Designing an antibody Fv against a DUF3307 protein

The target is a DUF3307 domain-containing protein from Bacillota: MSNFDILLLAHLVGDYLFQTNWMAVNKVRQWLPLITHSMVYTLTVWVISFLGFHGLPWRACILIFICHIFLDRRNFVFFWSKHVMGLKNGEPSWLHTIADQTFHIIVLALALLV

The starting antibody Fv is: VH: QVQLVQSGAEVKKPGASVKVSCKASGYTFTNSIINWMRQAPGQGLEWMGWIIPNSGSTTYADKFQGRVTFTLDTSISTAYMELSRLRSDDTAVYYCARLPIGRHYYYLAFDIWGQGTLVTVSS VL: DVVMTQSPLSLPVTLGQPASISCRSSQSPPLPPDSLLLHWYLQKPGQSPQLLIYLLDDRASGVPDRFSGSGSGTDFTLKISRVEAEDVGVYYCMQALDEIDTFGQGTKLEIK

The two are predicted to dock like this:
């Protein structure tokens, strides 16, 4: 398993298996649940990276945390979807979800380079 | 069918309180945020605040802070707005509206509105 | 506090002619993508408000394509390419920033 494969599993654990309904719904309008989810996510990624390849450096964890907060506000992903991908009302919601997840995965790839 | 149905019109005296109900049907109540607005006769819409049925968390507009309380009965998919120490300038139609929440998709707009509840405050 | 200022407040229009309603926010959004959180509602006479345009320029279900939205920063516009009788009502912009929602004063569109 490559280091990136381990981070991809960590992403799925942190963003889906450890995201409670409380976090998912309440982060929509509130900063505290957003920050809490992002801390849980970053901790999950770090722990799994430690078990899998002896951990990520502090710089990578900061990058993941800050970018996860930024992407989970969804306004950037909405902007990208509308103006670069050309998605409009009536497009399936799963395309917006895939766009969001792609950005999160790109951040993990970048975390391996710092 | 997704809808919000509000309680009927009320007439109150100054100083009293009013409690307006908003019953949701046709969707998962806890996957939304319920917003409250009011509209005085001949005037525009005014946002009063929101409540998150999932957690009971609330935010109130500054103008109403201390006089309004939002509550829930999730067993019957119902939100309540209680406004206390009523004044004649609280005479308005009160609306609830839904902000729908998907786990990975939302856009912070009110897609379904209740029919409105007229509250008249007169001596 | 954010204030949303609509112009004009009253808009008499001849049937079949275009109409334009502006909405200005008193504060810039924290981040450039946050300007997408501007929505338009229409309240027809005797009815509850209904969602017309969301995320700046996306039409709600059943809204005809003669309605369009645009804008950036603090300045936003709703356009109707050809006004019809069913378009009569009061138009509200709303900005959804942070934890609060702020409505404009409303623009009453009526047929001359």
């Amino acid at each position: 398993m490559s280091n990136f494969d381990i981070l991809l599993l960590a992403h799925l654990v942190g963003d889906y298996l450890f995201q409670t309904n409380w976090m998912a719904v309440n982060k929509v309008r509130q900063w505290l649940p957003l920050i809490t989810h992002s801390m849980v996510y970053t901790l999950t990624v770090w722990v799994i990276s430690f078990l899998g390849f002896h951990g990520l450096p502090w710089r990578a964890c900061i990058l993941i945390f800050i970018c996860h907060i930024f992407l989970d506000r969804r306004n950037f992903v909405f902007f990208w979807s509308k103006h670069v991908m050309g998605l409009k009302n009536g497009e399936p919601s799963w395309l917006h979800t895939i766009a969001d997840q792609t950005f999160h995965i790109i951040v993990l790839a970048l975390a391996l380079l710092v | 069918q997704v809808q919000l149905v509000q309680s009927g019109a009320e007439v109150k005296k100054p100083g009293a309180s009013v409690k307006v109900s908003c019953k949701a049907s046709g969707y998962t109540f806890t996957n939304s945020i319920i917003n409250w607005m009011r509209q005085a006769p001949g005037q525009g819409l005014e946002w009063m605040g929101w409540i998150i049925p999932n957690s009971g968390s609330t935010t109130y507009a500054d103008k109403f802070q201390g006089r309004v309380t939002f509550t829930l009965d999730t067993s019957i998919s119902t939100a309540y707005m209680e406004l206390s120490r009523l004044r004649s300038d609280d005479t308005a139609v009160y609306y609830c509206a839904r902000l729908p929440i998907g786990r990975h998709y939302y856009y912070l707009a009110f897609d379904i509105w209740g029919q409105g509840t007229l509250v008249t405050v007169s001596s | 506090d954010v204030v949303m200022t609509q112009s004009p407040l009253s808009l008499p229009v001849t049937l079949g002619q275009p109409a334009s309603i502006s909405c200005r926010s008193s504060q810039s959004p924290p981040l450039p993508p946050d300007s997408l959180l501007l929505h338009w509602y229409l309240q027809k006479p005797g009815q509850s408000p209904q969602l017309l345009i969301y995320l700046l320029d996306d039409r709600a279900s059943g809204v005809p394509d003669r309605f369009s939205g645009s804008g950036s920063g603090t300045d936003f516009t709703l356009k109707i390419s050809r006004v019809e009788a069913e378009d009569v009502g009061v138009y509200y912009c709303m900005q959804a920033l942070d934890e609060i929602d702020t409505f404009g004063q409303g623009t009453k569109l009526e047929i001359k």

The site is largely helical. The heavy chain covers target Ala24 to Gln30 and reaches Arg74 and Ser93 with CDR-H3. The light chain meets target Phe70 to Phe79 with CDR-L1, Lys82 and Asn89 with CDR-L2, and Arg29 with CDR-L3.

Numbering is sequential along each chain. Antibody residues are marked heavy or light, and all others are the target's. Each variant is compared with the parent, the best design so far. All structures and binding outcomes here are computer predictions, not measurements.

Problem: What does light Y54S/A60H do to binding?

Solution: It is predicted to leave binding about the same, and the parent stays. Light Tyr54, a framework residue, rests against Asn89, whereas serine hydrogen-bonds to it. Light Asp58 gains a hydrogen bond to Asn89 as light Arg59 loses one, suggesting an even trade. Light position 60 makes no lasting contact in either form.

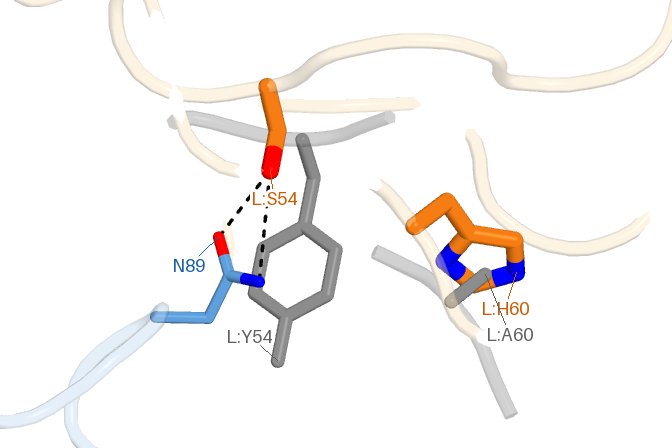
Light Y54S/A60H is shown with target Asn89, with old side chains in gray, new ones in orange and the target in blue. Only one of the repeated predictions is pictured each time, with dashes for its possible hydrogen bonds; the text counts only contacts that most of the models share.

Problem: How does light L31M/E99Q fare?

Solution: The variant comes out level in the prediction and is not kept. Methionine in CDR-L1 lies against Phe70 as leucine does. Glutamine in CDR-L3 preserves the contacts with Arg29 and adds a hydrogen bond to its backbone, without evident net benefit.

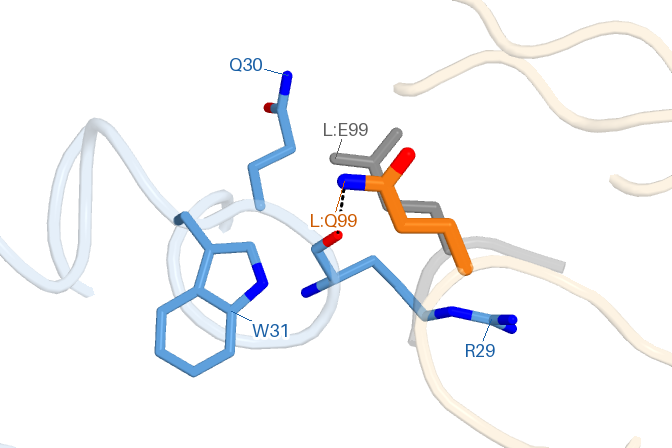
Light E99Q is shown with target Arg29, Gln30 and Trp31.

Problem: What happens when heavy I101W joins light S61Y/E99D/D101E?

Solution: The combination is predicted to weaken binding greatly, so the parent stands. In the parent, heavy Ile101 fits against Val25 and Val28, light Glu99 and light Asp101 hold Arg29, and light Ser61 has no stable contact. The variant cannot be placed reliably on the target. Tryptophan may be too bulky for the valine patch, but no substitution can be blamed alone.

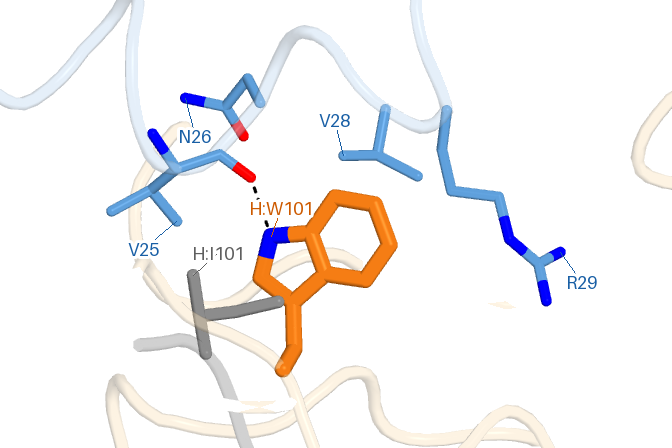
Heavy I101W is shown with target Val25, Asn26, Val28 and Arg29.

Problem: What follows from heavy R103L/Y105V/Y106N with light L55Q?

Solution: This variant is expected to be a weaker binder and is dropped. In CDR-H3, heavy Arg103 and heavy Tyr106 give up hydrogen bonds to the backbones of Gln19 and Asp72, while heavy Val105 lacks the tyrosine's contact with Ser93. Light Gln55 keeps its backbone bond to Lys82 but leaves Phe78. The shorter CDR-H3 side chains probably fill the site less well.

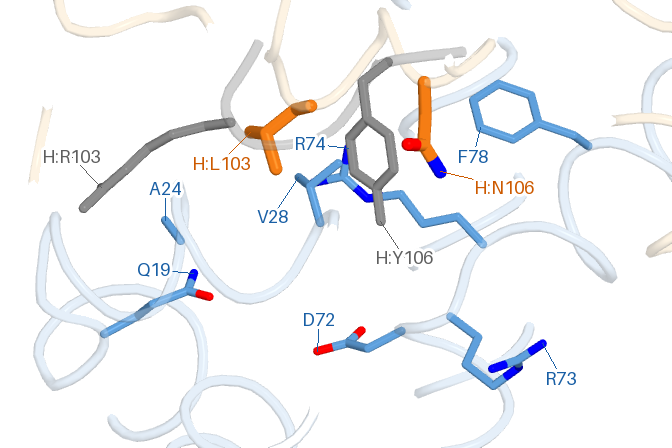
Heavy R103L/Y106N is shown with target residues including Gln19, Val28, Asp72 and Arg74.

Problem: Where does light L37N/I100T leave the design?

Solution: It is predicted to bind more tightly and becomes the parent. Light Leu37 only rests against Asn75, whereas asparagine hydrogen-bonds to it, pairing amide with amide. Light Thr100 makes a backbone hydrogen bond to Arg29, which isoleucine only grazes, although light Glu99 loses its own. The polar match at Asn75 is a plausible cause, but the substitutions are not tested separately.

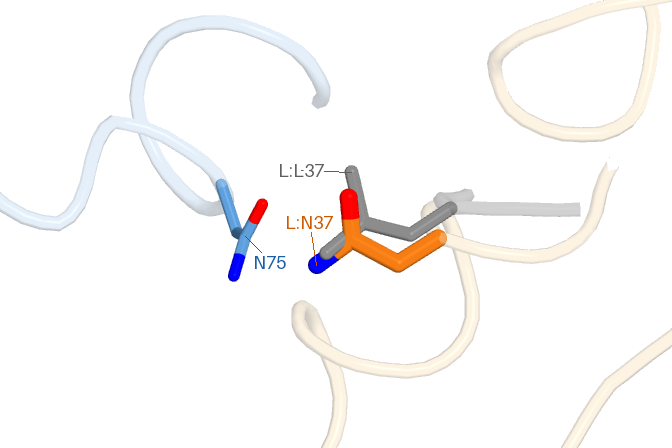
Light L37N is shown with target Asn75.

Problem: What should we expect of heavy Y105S with light P33M/L36Y/L55D?

Solution: It comes out far behind in the prediction and is discarded. Light Met33 reaches Phe79 and Trp80, and light Asp55 forms a salt bridge with Lys82. However, both replaced leucines lose their hold on Phe78, light Tyr36 finds no steady partner, and heavy Ser105 leaves Ser93. The lost hydrophobic packing may outweigh the new charge pair.

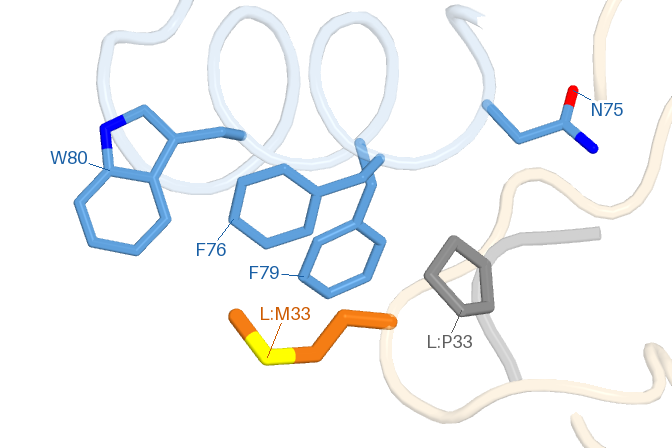
Light P33M is shown with target Asn75, Phe76, Phe79 and Trp80.

Problem: How does light D58Q/R59L, in CDR-L2, affect affinity?

Solution: The pair is expected to reduce affinity, and the parent stays. Neutral glutamine cannot reproduce the salt bridge from light Asp58 to Lys82. Light Leu59 retains the bond to Asn89, which uses the antibody's backbone, so the missing salt bridge is the likelier cause.

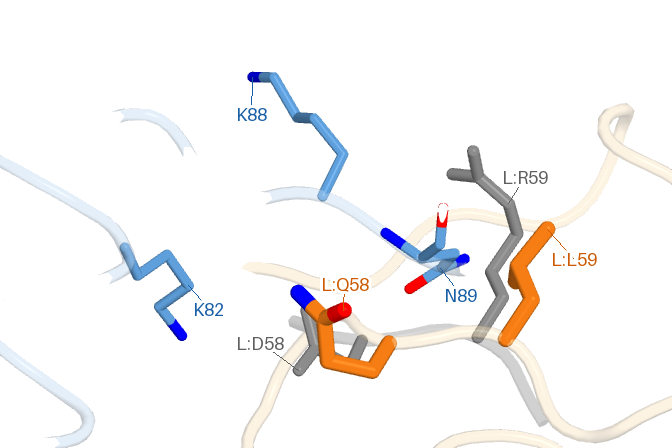
Light D58Q/R59L is shown with target Lys82, Lys88 and Asn89.

Problem: What about heavy R103H/L108A with light D34E/N37F?

Solution: The variant is predicted to bind much more weakly and is set aside. Light Glu34 keeps the aspartate's charge but not its salt bridge to Arg73, and both light substitutions replace hydrogen bonds to Asn75 with simple packing. Heavy His103 trades contact with Ala24 for a backbone bond to Arg74, and heavy Ala108 falls short of Arg29. Disrupting the polar contacts of CDR-L1 probably contributes.

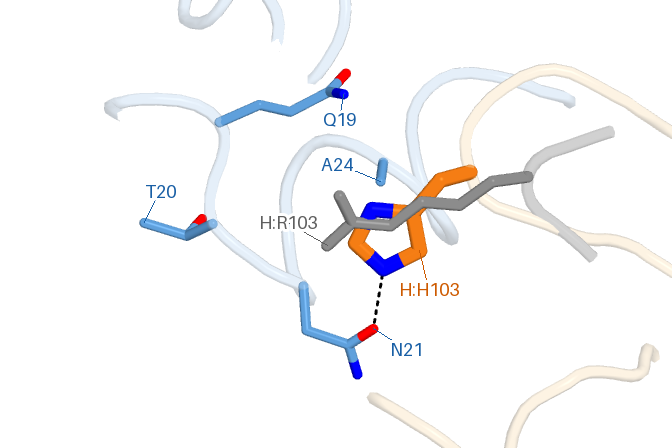
Heavy R103H is shown with target Gln19, Thr20, Asn21 and Ala24.

Problem: What does heavy L108I do alone?

Solution: It is predicted to weaken binding, so leucine stays. Heavy Leu108 lies against Arg29, whereas isoleucine only brushes Asn75. Other contacts shift too: some packing is gained, but light Thr100 and light Arg59 lose their backbone bonds to the target. Branching closer to the backbone seems enough to disturb the fit.

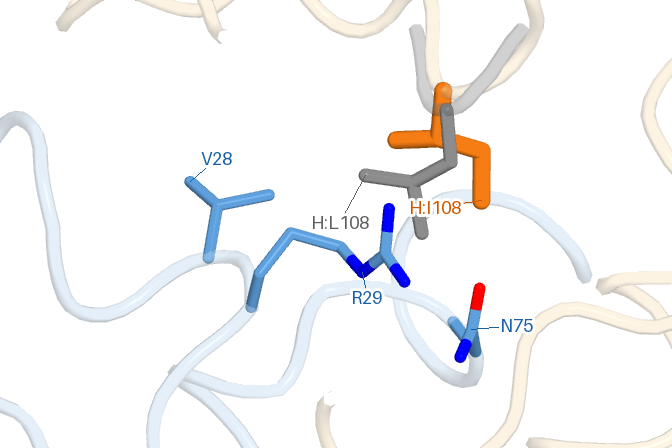
Heavy L108I is shown with target Val28, Arg29 and Asn75.

Problem: How does heavy W50D/S55N/I101W with light D101Y compare?

Solution: It is expected to be a far weaker binder and is not kept. No dependable bound arrangement emerges, so we can only reason from the parent. There, heavy Trp50 covers Arg29 and Gln30, heavy Ser55 hydrogen-bonds to Asn26, heavy Ile101 meets the two valines, and light Asp101 pairs with Arg29. Both variants carrying heavy I101W also replace light Asp101, so their effects remain entangled.

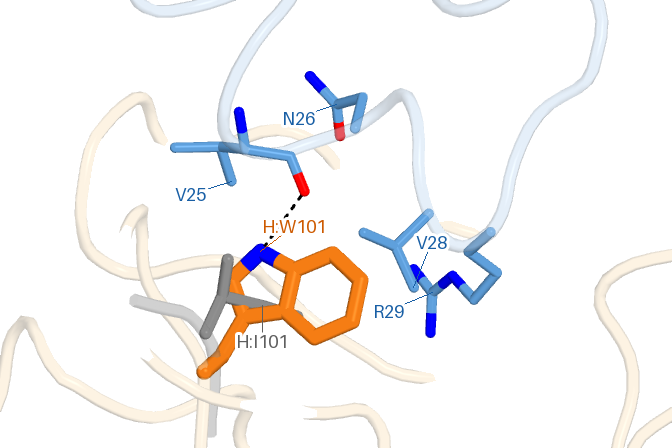
Heavy I101W is shown in this variant with target Val25, Asn26, Val28 and Arg29.

Problem: What comes of heavy Y105E with light L36M/Y54F/D58E?

Solution: The prediction puts it behind the parent, which stays. Heavy Glu105 loses the contact with Ser93, and light Met36 touches Phe79 but no longer Phe78. Light Glu58 preserves the salt bridge to Lys82, and light position 54 is marginal before and after. The first two substitutions therefore look more costly.

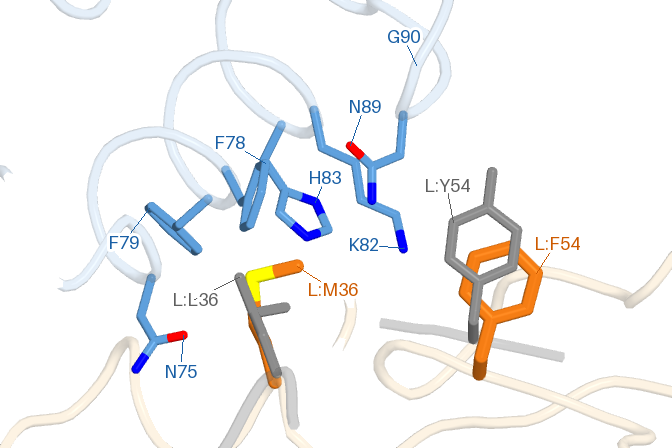
Light L36M/Y54F is shown with target residues including Phe78, Phe79 and Asn89.

Problem: What is the effect of light D58W?

Solution: It is predicted to strengthen binding, and the variant becomes the parent. The salt bridge to Lys82 goes, but tryptophan spreads across Phe78, Ser81, Lys82, His96 and the stretch from Leu87 to Gly90, and hydrogen-bonds to the Leu87 backbone. Broad packing apparently repays the lost charge, whereas the earlier glutamine offers little in exchange.

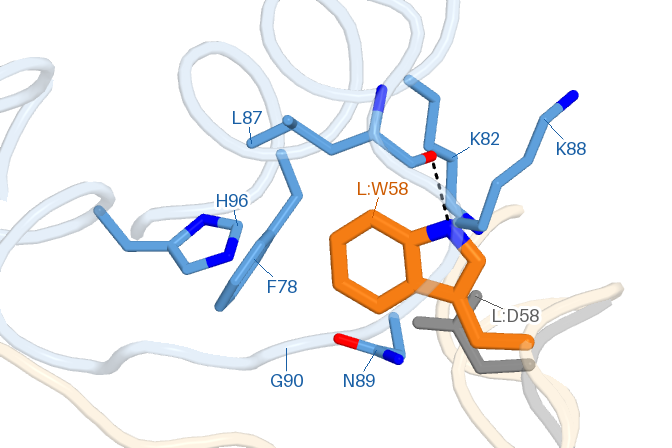
Light D58W is shown with target residues including Phe78, Lys82, Leu87 and His96.

Problem: Where does light L31F/P33F/W58D/D98Y lead?

Solution: The set is expected to enhance affinity and is carried forward. Light Phe31 moves from Phe70 to Trp31 and Arg73, while light Phe33 adds Phe70 and Phe79 to the proline's contacts. Light Tyr98 keeps the backbone bond to Arg29, lies along Val28 to Trp31 and Arg73, and hydrogen-bonds to the backbones of Lys27 and Gln30. Light position 58 returns to aspartate, exchanging broad packing for the Lys82 salt bridge. Since tryptophan is favored there in isolation, the three new aromatic residues probably supply the gain between them.

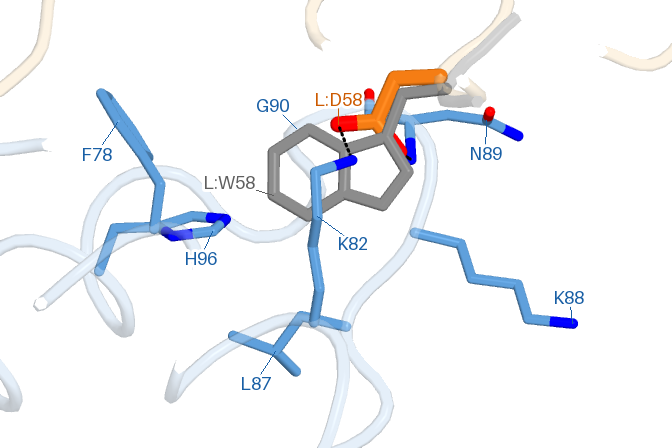
Light W58D is shown with target residues including Phe78, Lys82 and Asn89.

Problem: How does heavy H104T with light E99D turn out?

Solution: Predicted binding is essentially unchanged, and the parent remains. Heavy Thr104 keeps the backbone bond to Arg74 and swaps packing against Thr97 for another backbone bond. Light position 99 only skims Arg29 with either acid, so little seems at stake.

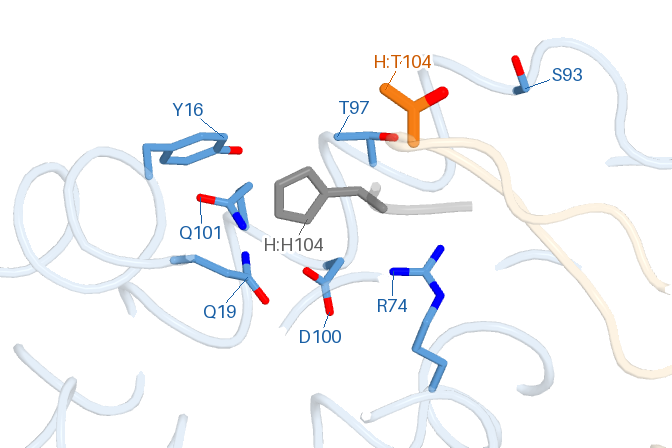
Heavy H104T is shown with target residues including Tyr16, Arg74 and Thr97.

Problem: What does light T100D do beside Arg29?

Solution: It is expected to leave affinity much as it is, and threonine stays. Both residues bond to Arg29 through their backbone, and the added negative charge forms no salt bridge, which may explain the tie.

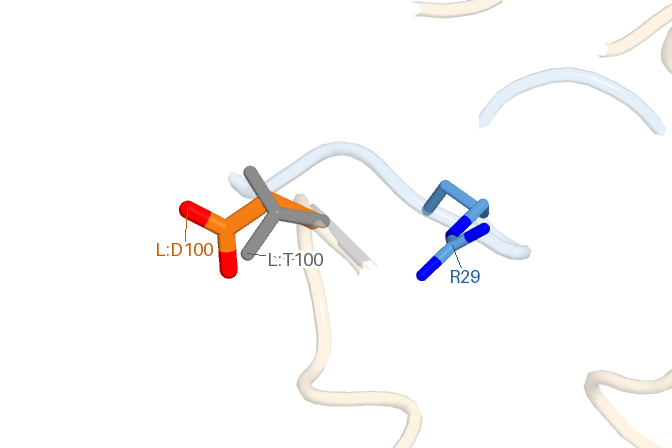
Light T100D is shown with target Arg29.

The best design overall carries light L31F/P33F/L37N/D98Y/I100T with an unchanged heavy chain. Its interface is modelled with confidence, and it is predicted to bind far more tightly than the starting Fv.

Its sequence is: VH: QVQLVQSGAEVKKPGASVKVSCKASGYTFTNSIINWMRQAPGQGLEWMGWIIPNSGSTTYADKFQGRVTFTLDTSISTAYMELSRLRSDDTAVYYCARLPIGRHYYYLAFDIWGQGTLVTVSS VL: DVVMTQSPLSLPVTLGQPASISCRSSQSPPFPFDSLNLHWYLQKPGQSPQLLIYLLDDRASGVPDRFSGSGSGTDFTLKISRVEAEDVGVYYCMQALYETDTFGQGTKLEIK

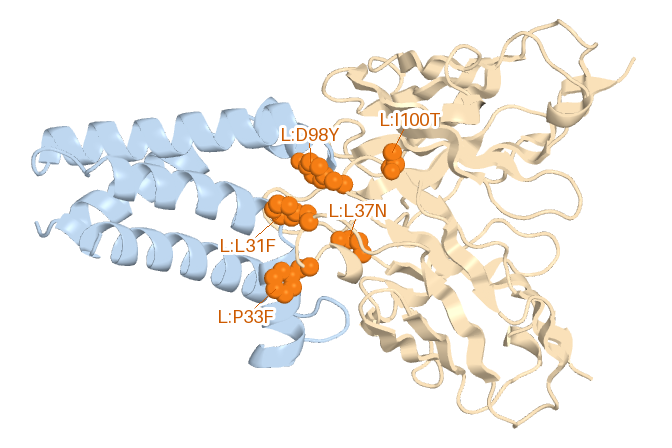
The final complex is shown with the target in pale blue, the antibody in pale orange and side chains that differ from the start as orange spheres.

What, then, does this target want? The predictions favor aromatic side chains at light positions 31, 33 and 98, introduced together, against Trp31, Arg73 and the nearby phenylalanines. They favor short polar partners for Arg73 and Asn75, namely light Asp34 and light Asn37, and leucines at light positions 36 and 55 over Phe78. Light position 58 can use an acid to pair with Lys82 or a tryptophan to pack broadly, though tryptophan is untested alongside the three new aromatics.

Around Val25 to Gln30, the predictions favor keeping heavy Trp50, heavy Ile101 and heavy Leu108 for packing, with light Asp101 as the charge partner of Arg29. They also favor retaining the long side chains of heavy Arg103, heavy Tyr105 and heavy Tyr106, although most of this evidence comes from grouped substitutions. They disfavor shrinking those CDR-H3 residues, placing isoleucine at heavy position 108, uncovering Phe78, and giving up a salt bridge or hydrogen bond without substantial contact in return.